Target, the flagellar basal body rod protein FlgB from a Bacillota bacterium: MKKIAASLLLERALSAANLRQKILANNIANVDTPGYKRFDIALQEALQQGLDTPLENYIYRQSATSLRVDGNNVDIDQEMTFIAENEAYFNSVASSLIQRMATVRYLINEGRR

Starting minibinder: MKEELLELFSILKKALMQWDKSIVKIAAKNKKDGSITGRSAKRLRKLRKQLSEIMNEFYELLK

In silico complex, binder last:
């Protein structure tokens, strides 16, 4: 019972990181789009809510800043910093899931003895 | 236990496939500094290798 809940939490964490990476990639794709305002996702809030709440509800547009005279606020260097942070998070969750898989495999093998 | 391992495999495999698509998109748009996306690709290959090793051992147990 708790195993199923833990799997859903890990899946949600991986989905959230993937969603953020897509958002950040889209921001970079719009670096030359006049007036574009970058999006991001509030990961901590998204992961603290129940599993039934769509991750998309935690996406926000950052409207208050500007980098270019046309209103575009995309800074590629800053987006790449966010990408690196998100990758570290993704790798941590993926590594935890791999460790759990190794544990489950070990328990299956012990049950065969 | 077998169901949990297969579920975890499916979750991670799907997540890694989506992550790879994002790396490719970022690399196509940010040619100024490829070192970050290169490290991302290397880490992804390592994770895929670890996943394959676990699943190969699991399939051997099922024989």
């Amino acid at each position: 019972m708790k195993k199923i809940a833990a799997s859903l939490l890990l899946e949600r964490a991986l989905s959230a990181a993937n969603l953020r990476q897509k958002i950040l990639a889209n921001n970079i794709a719009n670096v030359d789009t006049p007036g574009y305002k970058r999006f991001d996702i509030a990961l901590q809030e998204a992961l603290q809510q129940g599993l039934d709440t769509p991750l998309e509800n935690y996406i926000y547009r950052q409207s208050a800043t500007s980098l270019r005279v046309d209103g575009n606020n995309v800074d590629i260097d800053q987006e790449m910093t966010f990408i690196a942070e998100n990758e570290a998070y993704f790798n941590s969750v993926a590594s935890s899931l791999i460790q759990r898989m190794a544990t489950v495999r070990y328990l299956i093998n012990e049950g065969r003895r | 236990m077998k169901e949990e391992l297969l579920e975890l495999f499916s979750i991670l495999k799907k997540a890694l496939m989506q992550w790879d698509k994002s790396i490719v998109k970022i690399a196509a748009k940010n040619k100024k500094d490829g070192s970050i996306t290169g490290r991302s690709a290397k880490r992804l290959r390592k994770l895929r290798k670890q996943l394959s090793e676990i699943m190969n051992e699991f399939y051997e147990l099922l024989k």

All structures and binding effects here are computed estimates that only experiments could confirm.

## Design 1: L16->A

The starting binder is the parent sequence until an edit improves on it. Its L16, in the first helix, packs against target F90. What does L16->A do?

The edit is expected to hurt. Alanine hardly reaches F90, and the binder shifts, losing contacts with target Q21, A25 and M101. Leucine's length probably helps seat the helix.

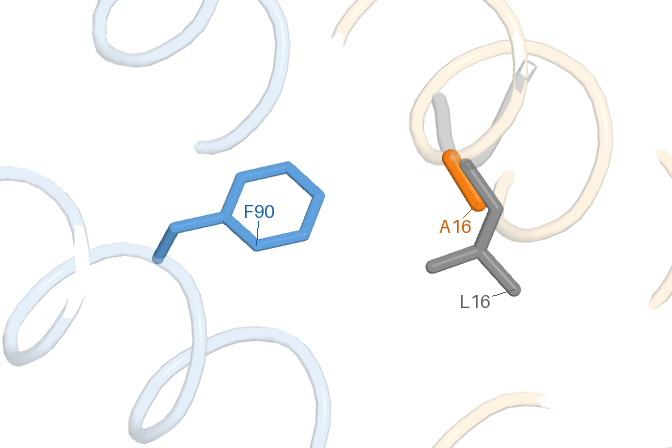
Binder edit L16->A beside target F90, with the old side chain gray, the new one orange and target residues blue. In every panel, a dashed line is a polar contact in that particular model; the text goes by what most predictions agree on, which may be fewer bonds.

## Design 2: I26->Y

Binder I26, later in the first helix, touches target Q21, A25, M80 and I83. How does I26->Y fare?

It comes out behind in the prediction. Of those four partners, tyrosine keeps only I83. A flat ring seems to fit this site less well than a compact, branched side chain.

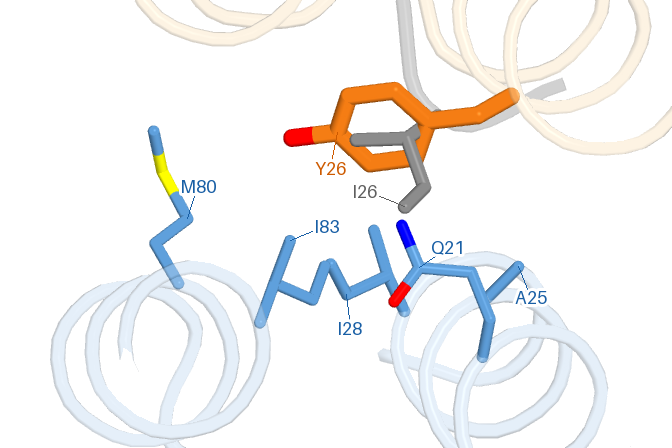
Binder edit I26->Y with target Q21, A25, I28, M80 and I83.

## Design 3: L16->W

What if L16->W puts a large aromatic where the binder's leucine meets target F90?

The modelled interaction gets much weaker. Despite its size, tryptophan only grazes F90, and binder I26 loses target Q21 and M80. Since alanine also falls short, shape probably matters as well as hydrophobicity.

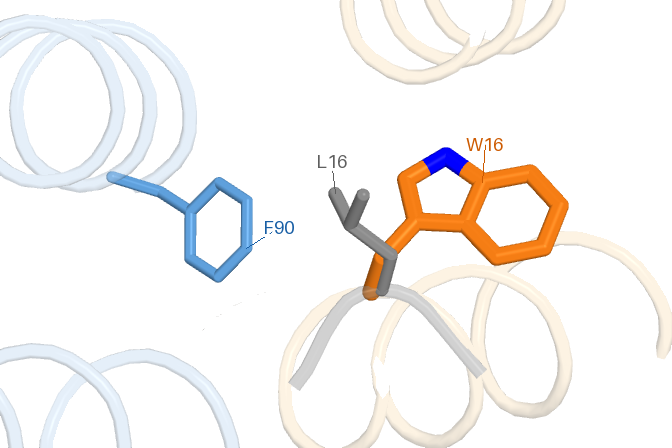
Binder edit L16->W beside target F90.

## Design 4: L12->N

Binder L12, in the first helix, rests on target A94, L97 and I98. What follows from the polar substitution L12->N?

The design underperforms badly in silico, and no reliable pose emerges. Its contacts are therefore unknown, but burying an amide among nonpolar side chains would likely cost hydrogen bonds to water without replacing them.

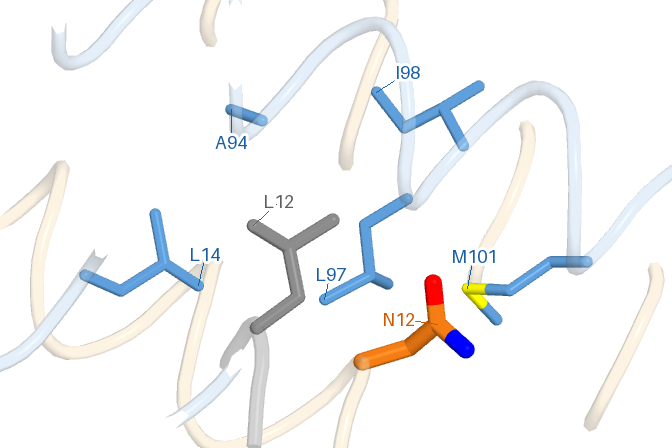
Binder edit L12->N, overlaid on the parent's pose, with target L14, A94, L97, I98 and M101.

## Design 5: L5->V

Near the binder's N-terminus, L5 packs against target M101. What is the effect of shortening it with L5->V?

The modelled interface deteriorates. Valine touches target V104 instead, while binder F9 loses M101 and binder L8 loses L97. The shorter side chain may loosen this whole hydrophobic cluster.

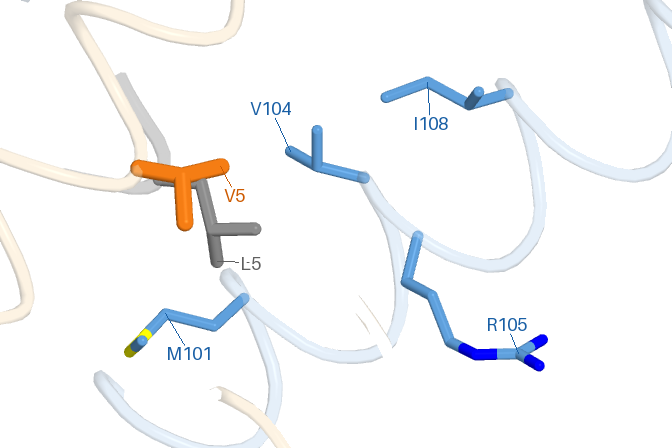
Binder edit L5->V with target M101, V104, R105 and I108.

## Design 6: A15->Y

Binder A15 lies against target L14 and F90, with a backbone hydrogen bond to N18. How does A15->Y compare?

The modelled interaction gets weaker. Tyrosine touches more of the target (E11, L14, S15, N18 and F90), but the hydrogen bond disappears. A small residue may let the helix approach more comfortably.

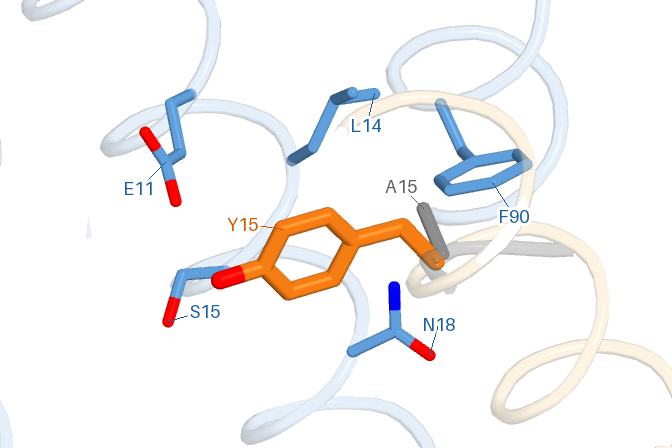
Binder edit A15->Y with target E11, L14, S15, N18 and F90.

## Design 7: I26->F

I26->F offers a ring without a hydroxyl where the binder's isoleucine meets target Q21, A25, M80 and I83. What happens?

This design underperforms in silico. Phenylalanine reaches target A25, I28 and I83 but gives up Q21 and M80, and binder K25 loses its hydrogen bond to target N26. With both aromatics behind, ring shape is a likelier problem than tyrosine's hydroxyl.

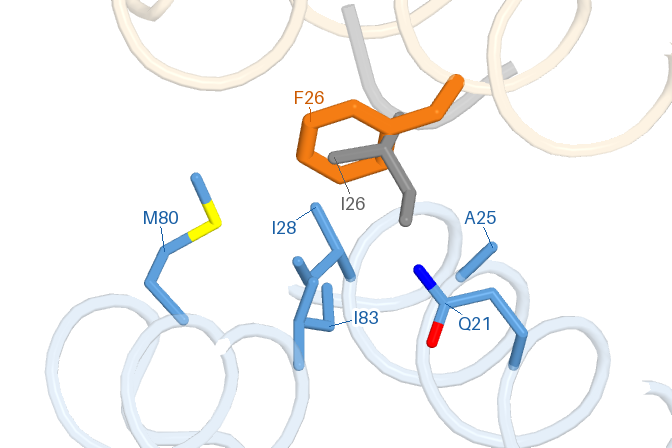
Binder edit I26->F with target Q21, A25, I28, M80 and I83.

## Design 8: L8->A

In the first helix, binder L8 contacts target S7, L97, R100 and M101. Where does L8->A leave the design?

It comes out far behind in the prediction, without a dependable pose. Leucine probably acts as an anchor here, filling space that a methyl group cannot.

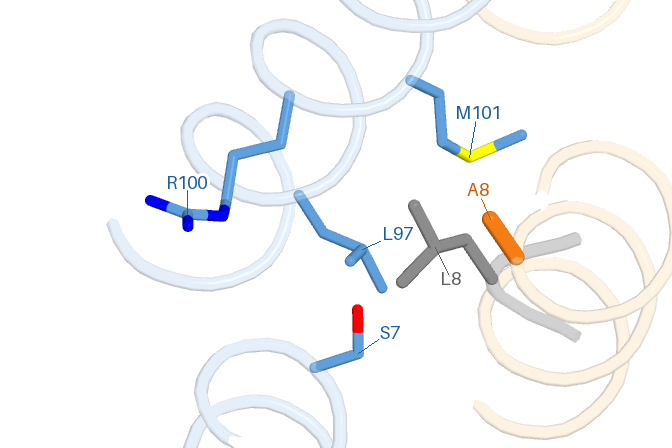
Binder edit L8->A with target S7, L97, R100 and M101.

## Design 9: R43->F

R43, in the binder's second helix, packs against target N91. What comes of trading charge for a ring with R43->F?

The trade is expected to hurt. Phenylalanine keeps N91 and adds target F90, and binder R39 gains a salt bridge to target E87, although binder L12 loses target A94. These mixed changes do not clearly explain the result.

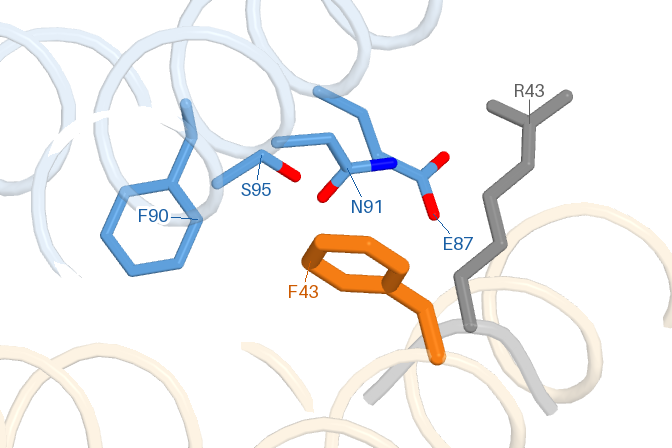
Binder edit R43->F with target E87, F90, N91 and S95.

## Design 10: L16->N

L16->N changes the binder leucine that touches target F90 into a polar residue of similar size. How does it perform?

The modelled interface deteriorates sharply, and no pose can be trusted. Smaller, larger and polar replacements all lose, suggesting that the site needs both leucine's shape and its nonpolar surface.

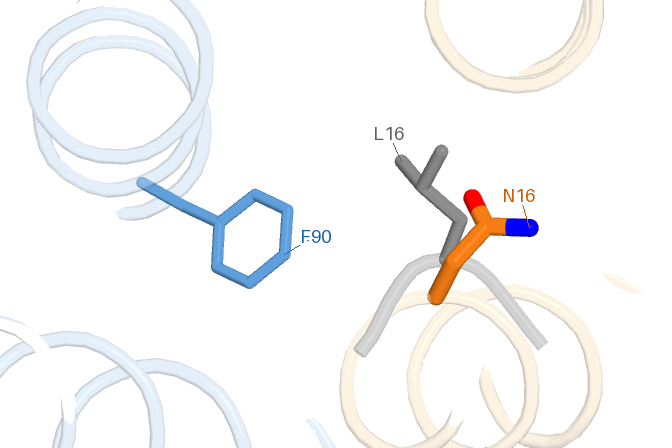
Binder edit L16->N beside target F90.

## Design 11: L61->I

Near the end of the second helix, binder L61 touches target N109 and R112, with a backbone hydrogen bond to R112. What does L61->I change?

The prediction is essentially unchanged, so the parent sequence stays. Isoleucine keeps N109 and loses R112, which suggests that the R112 contact contributes little in this pose.

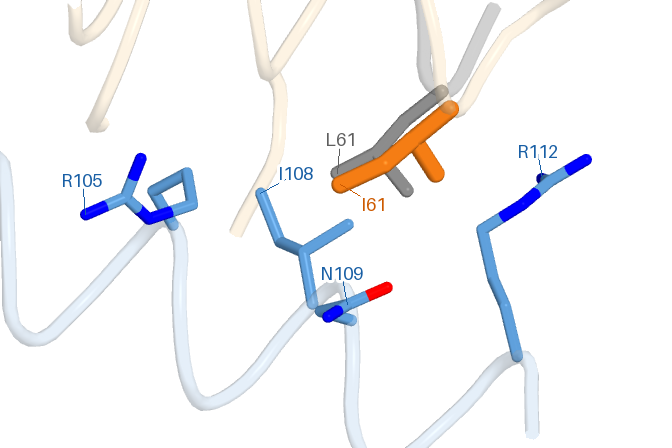
Binder edit L61->I with target R105, I108, N109 and R112.

## Design 12: S40->R

Binder S40, early in the second helix, hydrogen-bonds to target E87. What is the outcome of S40->R?

The design comes out behind in the prediction. Arginine forms a salt bridge with target D77 and packs on I76 and M80, but the binder moves and its I26 loses target Q21 and M80. The new contacts apparently do not repay that disruption.

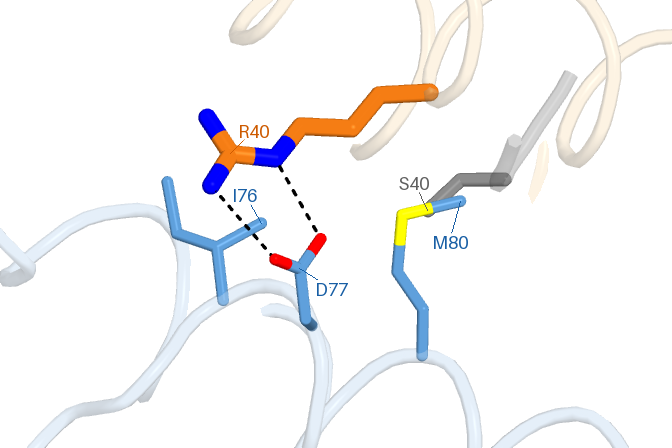
Binder edit S40->R with target I76, D77 and M80, the old binder overlaid on the new pose.

## Design 13: W19->R

Midway along the first helix, binder W19 packs against target A17, N18, Q21, N86, E87 and F90, with a backbone hydrogen bond to N18. How does W19->R turn out?

It outperforms in silico and becomes the parent sequence. Arginine hydrogen-bonds to N18 and Q21, forms a salt bridge with E87 and still packs on Q21 and F90. This largely polar site probably prefers a side chain that can pair with its amides and carboxylate.

The pose also shifts: binder L5 gains target V104 and R105, and binder L12 gains M101, while binder I26 loses Q21 and M80.

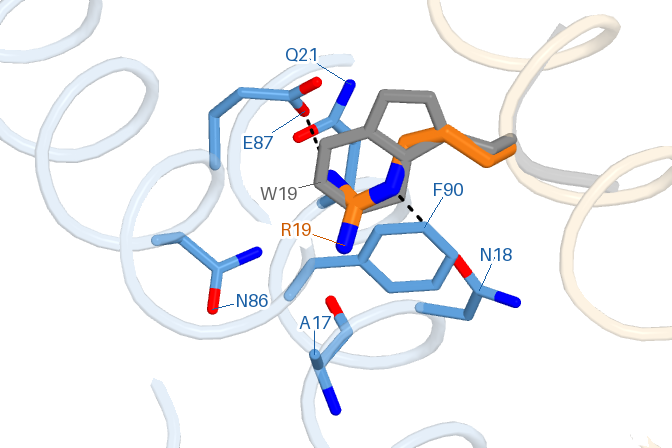
Binder edit W19->R with target A17, N18, Q21, N86, E87 and F90.

## Design 14: L62->D

In the new parent sequence, binder L62, at the tip of the second helix, only brushes target R105. What does adding a negative charge with L62->D do?

The modelled interaction gets far weaker. Aspartate forms a salt bridge with target R112, but the binder repositions, bringing its K2 near that same positive residue. Binder L5 loses target R105 and binder L12 loses M101. Repulsion and lost packing may outweigh the ion pair.

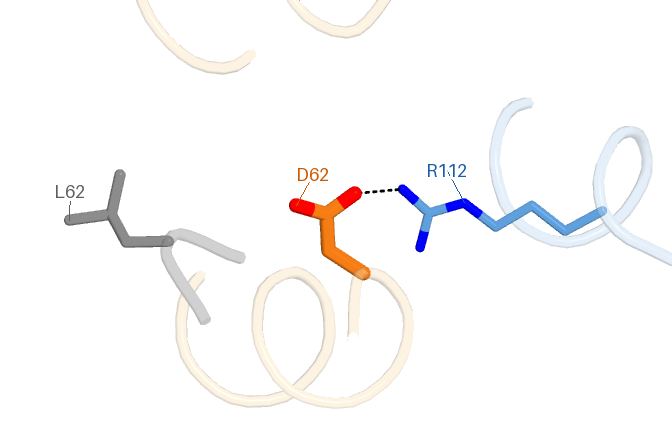
Binder edit L62->D with target R112, the old binder overlaid on the new pose.

## Design 15: I11->T

Binder I11, in the first helix, leans on target E11. What is the result of the smaller, more polar I11->T?

The edit is expected to hurt. Threonine still touches E11, but binder R19 loses its hydrogen bond to target N18. That loss or the reduced nonpolar surface could be responsible, though the contacts do not settle it.

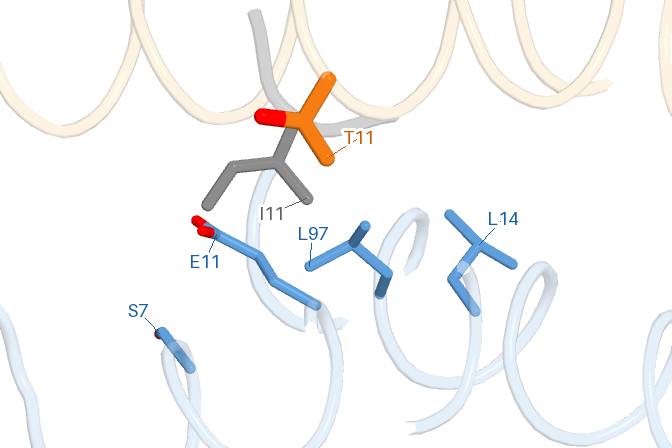
Binder edit I11->T with target S7, E11, L14 and L97.

## Design 16: L61->Y

Binder L61 now packs on target M101 and A102, with a backbone hydrogen bond to R105. How does L61->Y fare here?

It underperforms by a wide margin in silico. Tyrosine lies against target R105 and N109, hydrogen-bonding to the latter, and the pose changes. Binder L5 loses target V104 and R105, and binder L12 loses M101. The ring seems a poor fit where leucine sits.

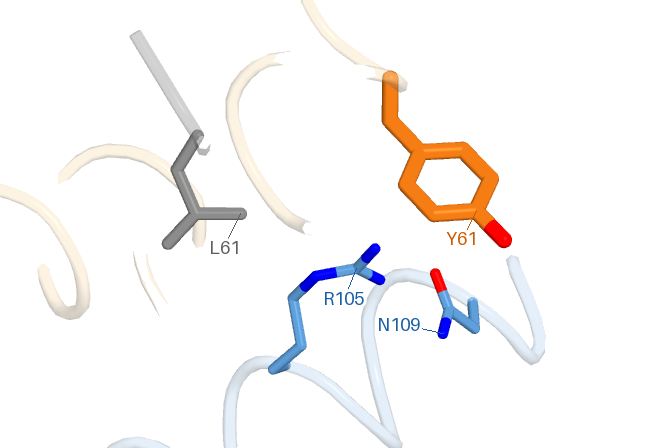
Binder edit L61->Y with target R105 and N109, the old binder overlaid on the new pose.

## Design 17: S22->I

One helical turn beyond R19, binder S22 touches target Q21. What happens with S22->I?

The modelled interface improves, and the edit joins W19->R in the parent sequence. Isoleucine keeps Q21 and also reaches target N18 and K22. It probably covers the carbon-rich parts of these polar side chains better than serine can.

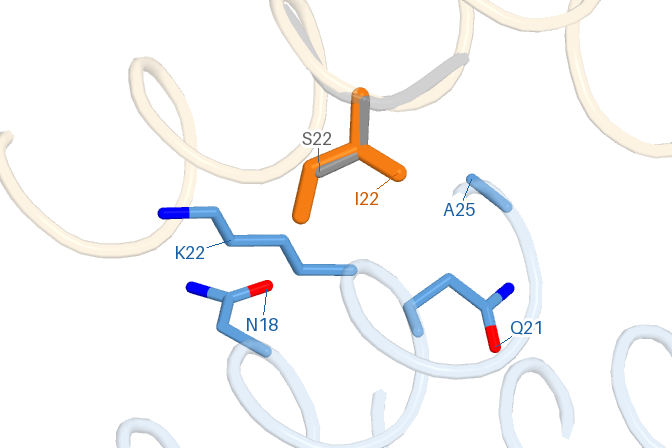
Binder edit S22->I with target N18, Q21, K22 and A25.

## Design 18: L61->E

L61->E puts an acid where the binder's leucine touches target M101 and A102 and hydrogen-bonds through its backbone to R105. How does it compare with the parent sequence?

It comes out behind in the prediction. Glutamate gains a salt bridge to target R105, a hydrogen bond to N109 and a backbone hydrogen bond to R112. However, it leaves M101 and A102, and binder R19 loses its bonds to target Q21 and E87. Since only isoleucine is tolerated, albeit in the earlier pose, this position likely prefers an aliphatic side chain.

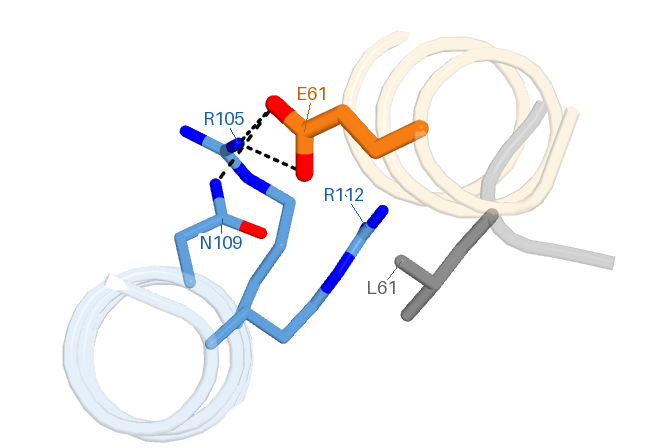
Binder edit L61->E with target R105, N109 and R112, the old binder overlaid on the new pose.

## What FlgB wants from a binder

The best design carries W19->R and S22->I and comes out far ahead of the start in the prediction, with a confidently modelled interface.

Its sequence: MKEELLELFSILKKALMQRDKIIVKIAAKNKKDGSITGRSAKRLRKLRKQLSEIMNEFYELLK

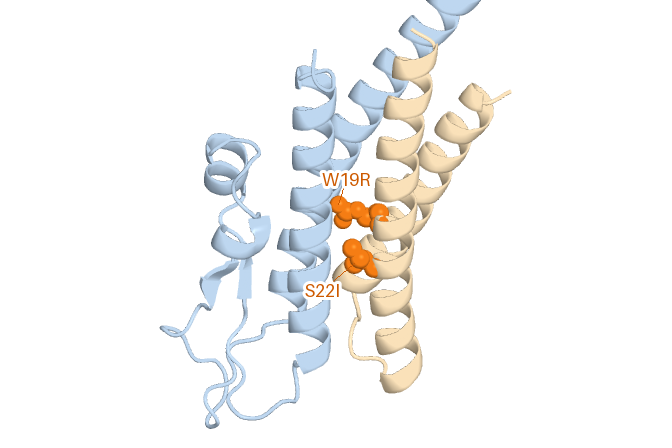
The final complex, with the target pale blue, the binder pale orange and the side chains changed from the start shown as orange spheres.

The predictions favor a first helix with leucines at binder positions 5, 8 and 12 against the target's hydrophobic stretch from A94 to I108, and at 16 against F90. They also favor isoleucine at 11 and a small residue at 15.

Where the target turns polar, they prefer arginine at binder position 19, pairing with target N18, Q21 and E87, and isoleucine at 22, lying across target N18, Q21 and K22. Binder I26, S40, R43, L61 and L62 are best kept among the options tried.

The predictions disfavor shrinking the first helix's leucines or making them polar, and placing aromatic rings at binder positions 15, 16, 26, 43 or 61. They also argue against new salt bridges that come at the cost of existing packing, as at binder positions 40, 61 and 62.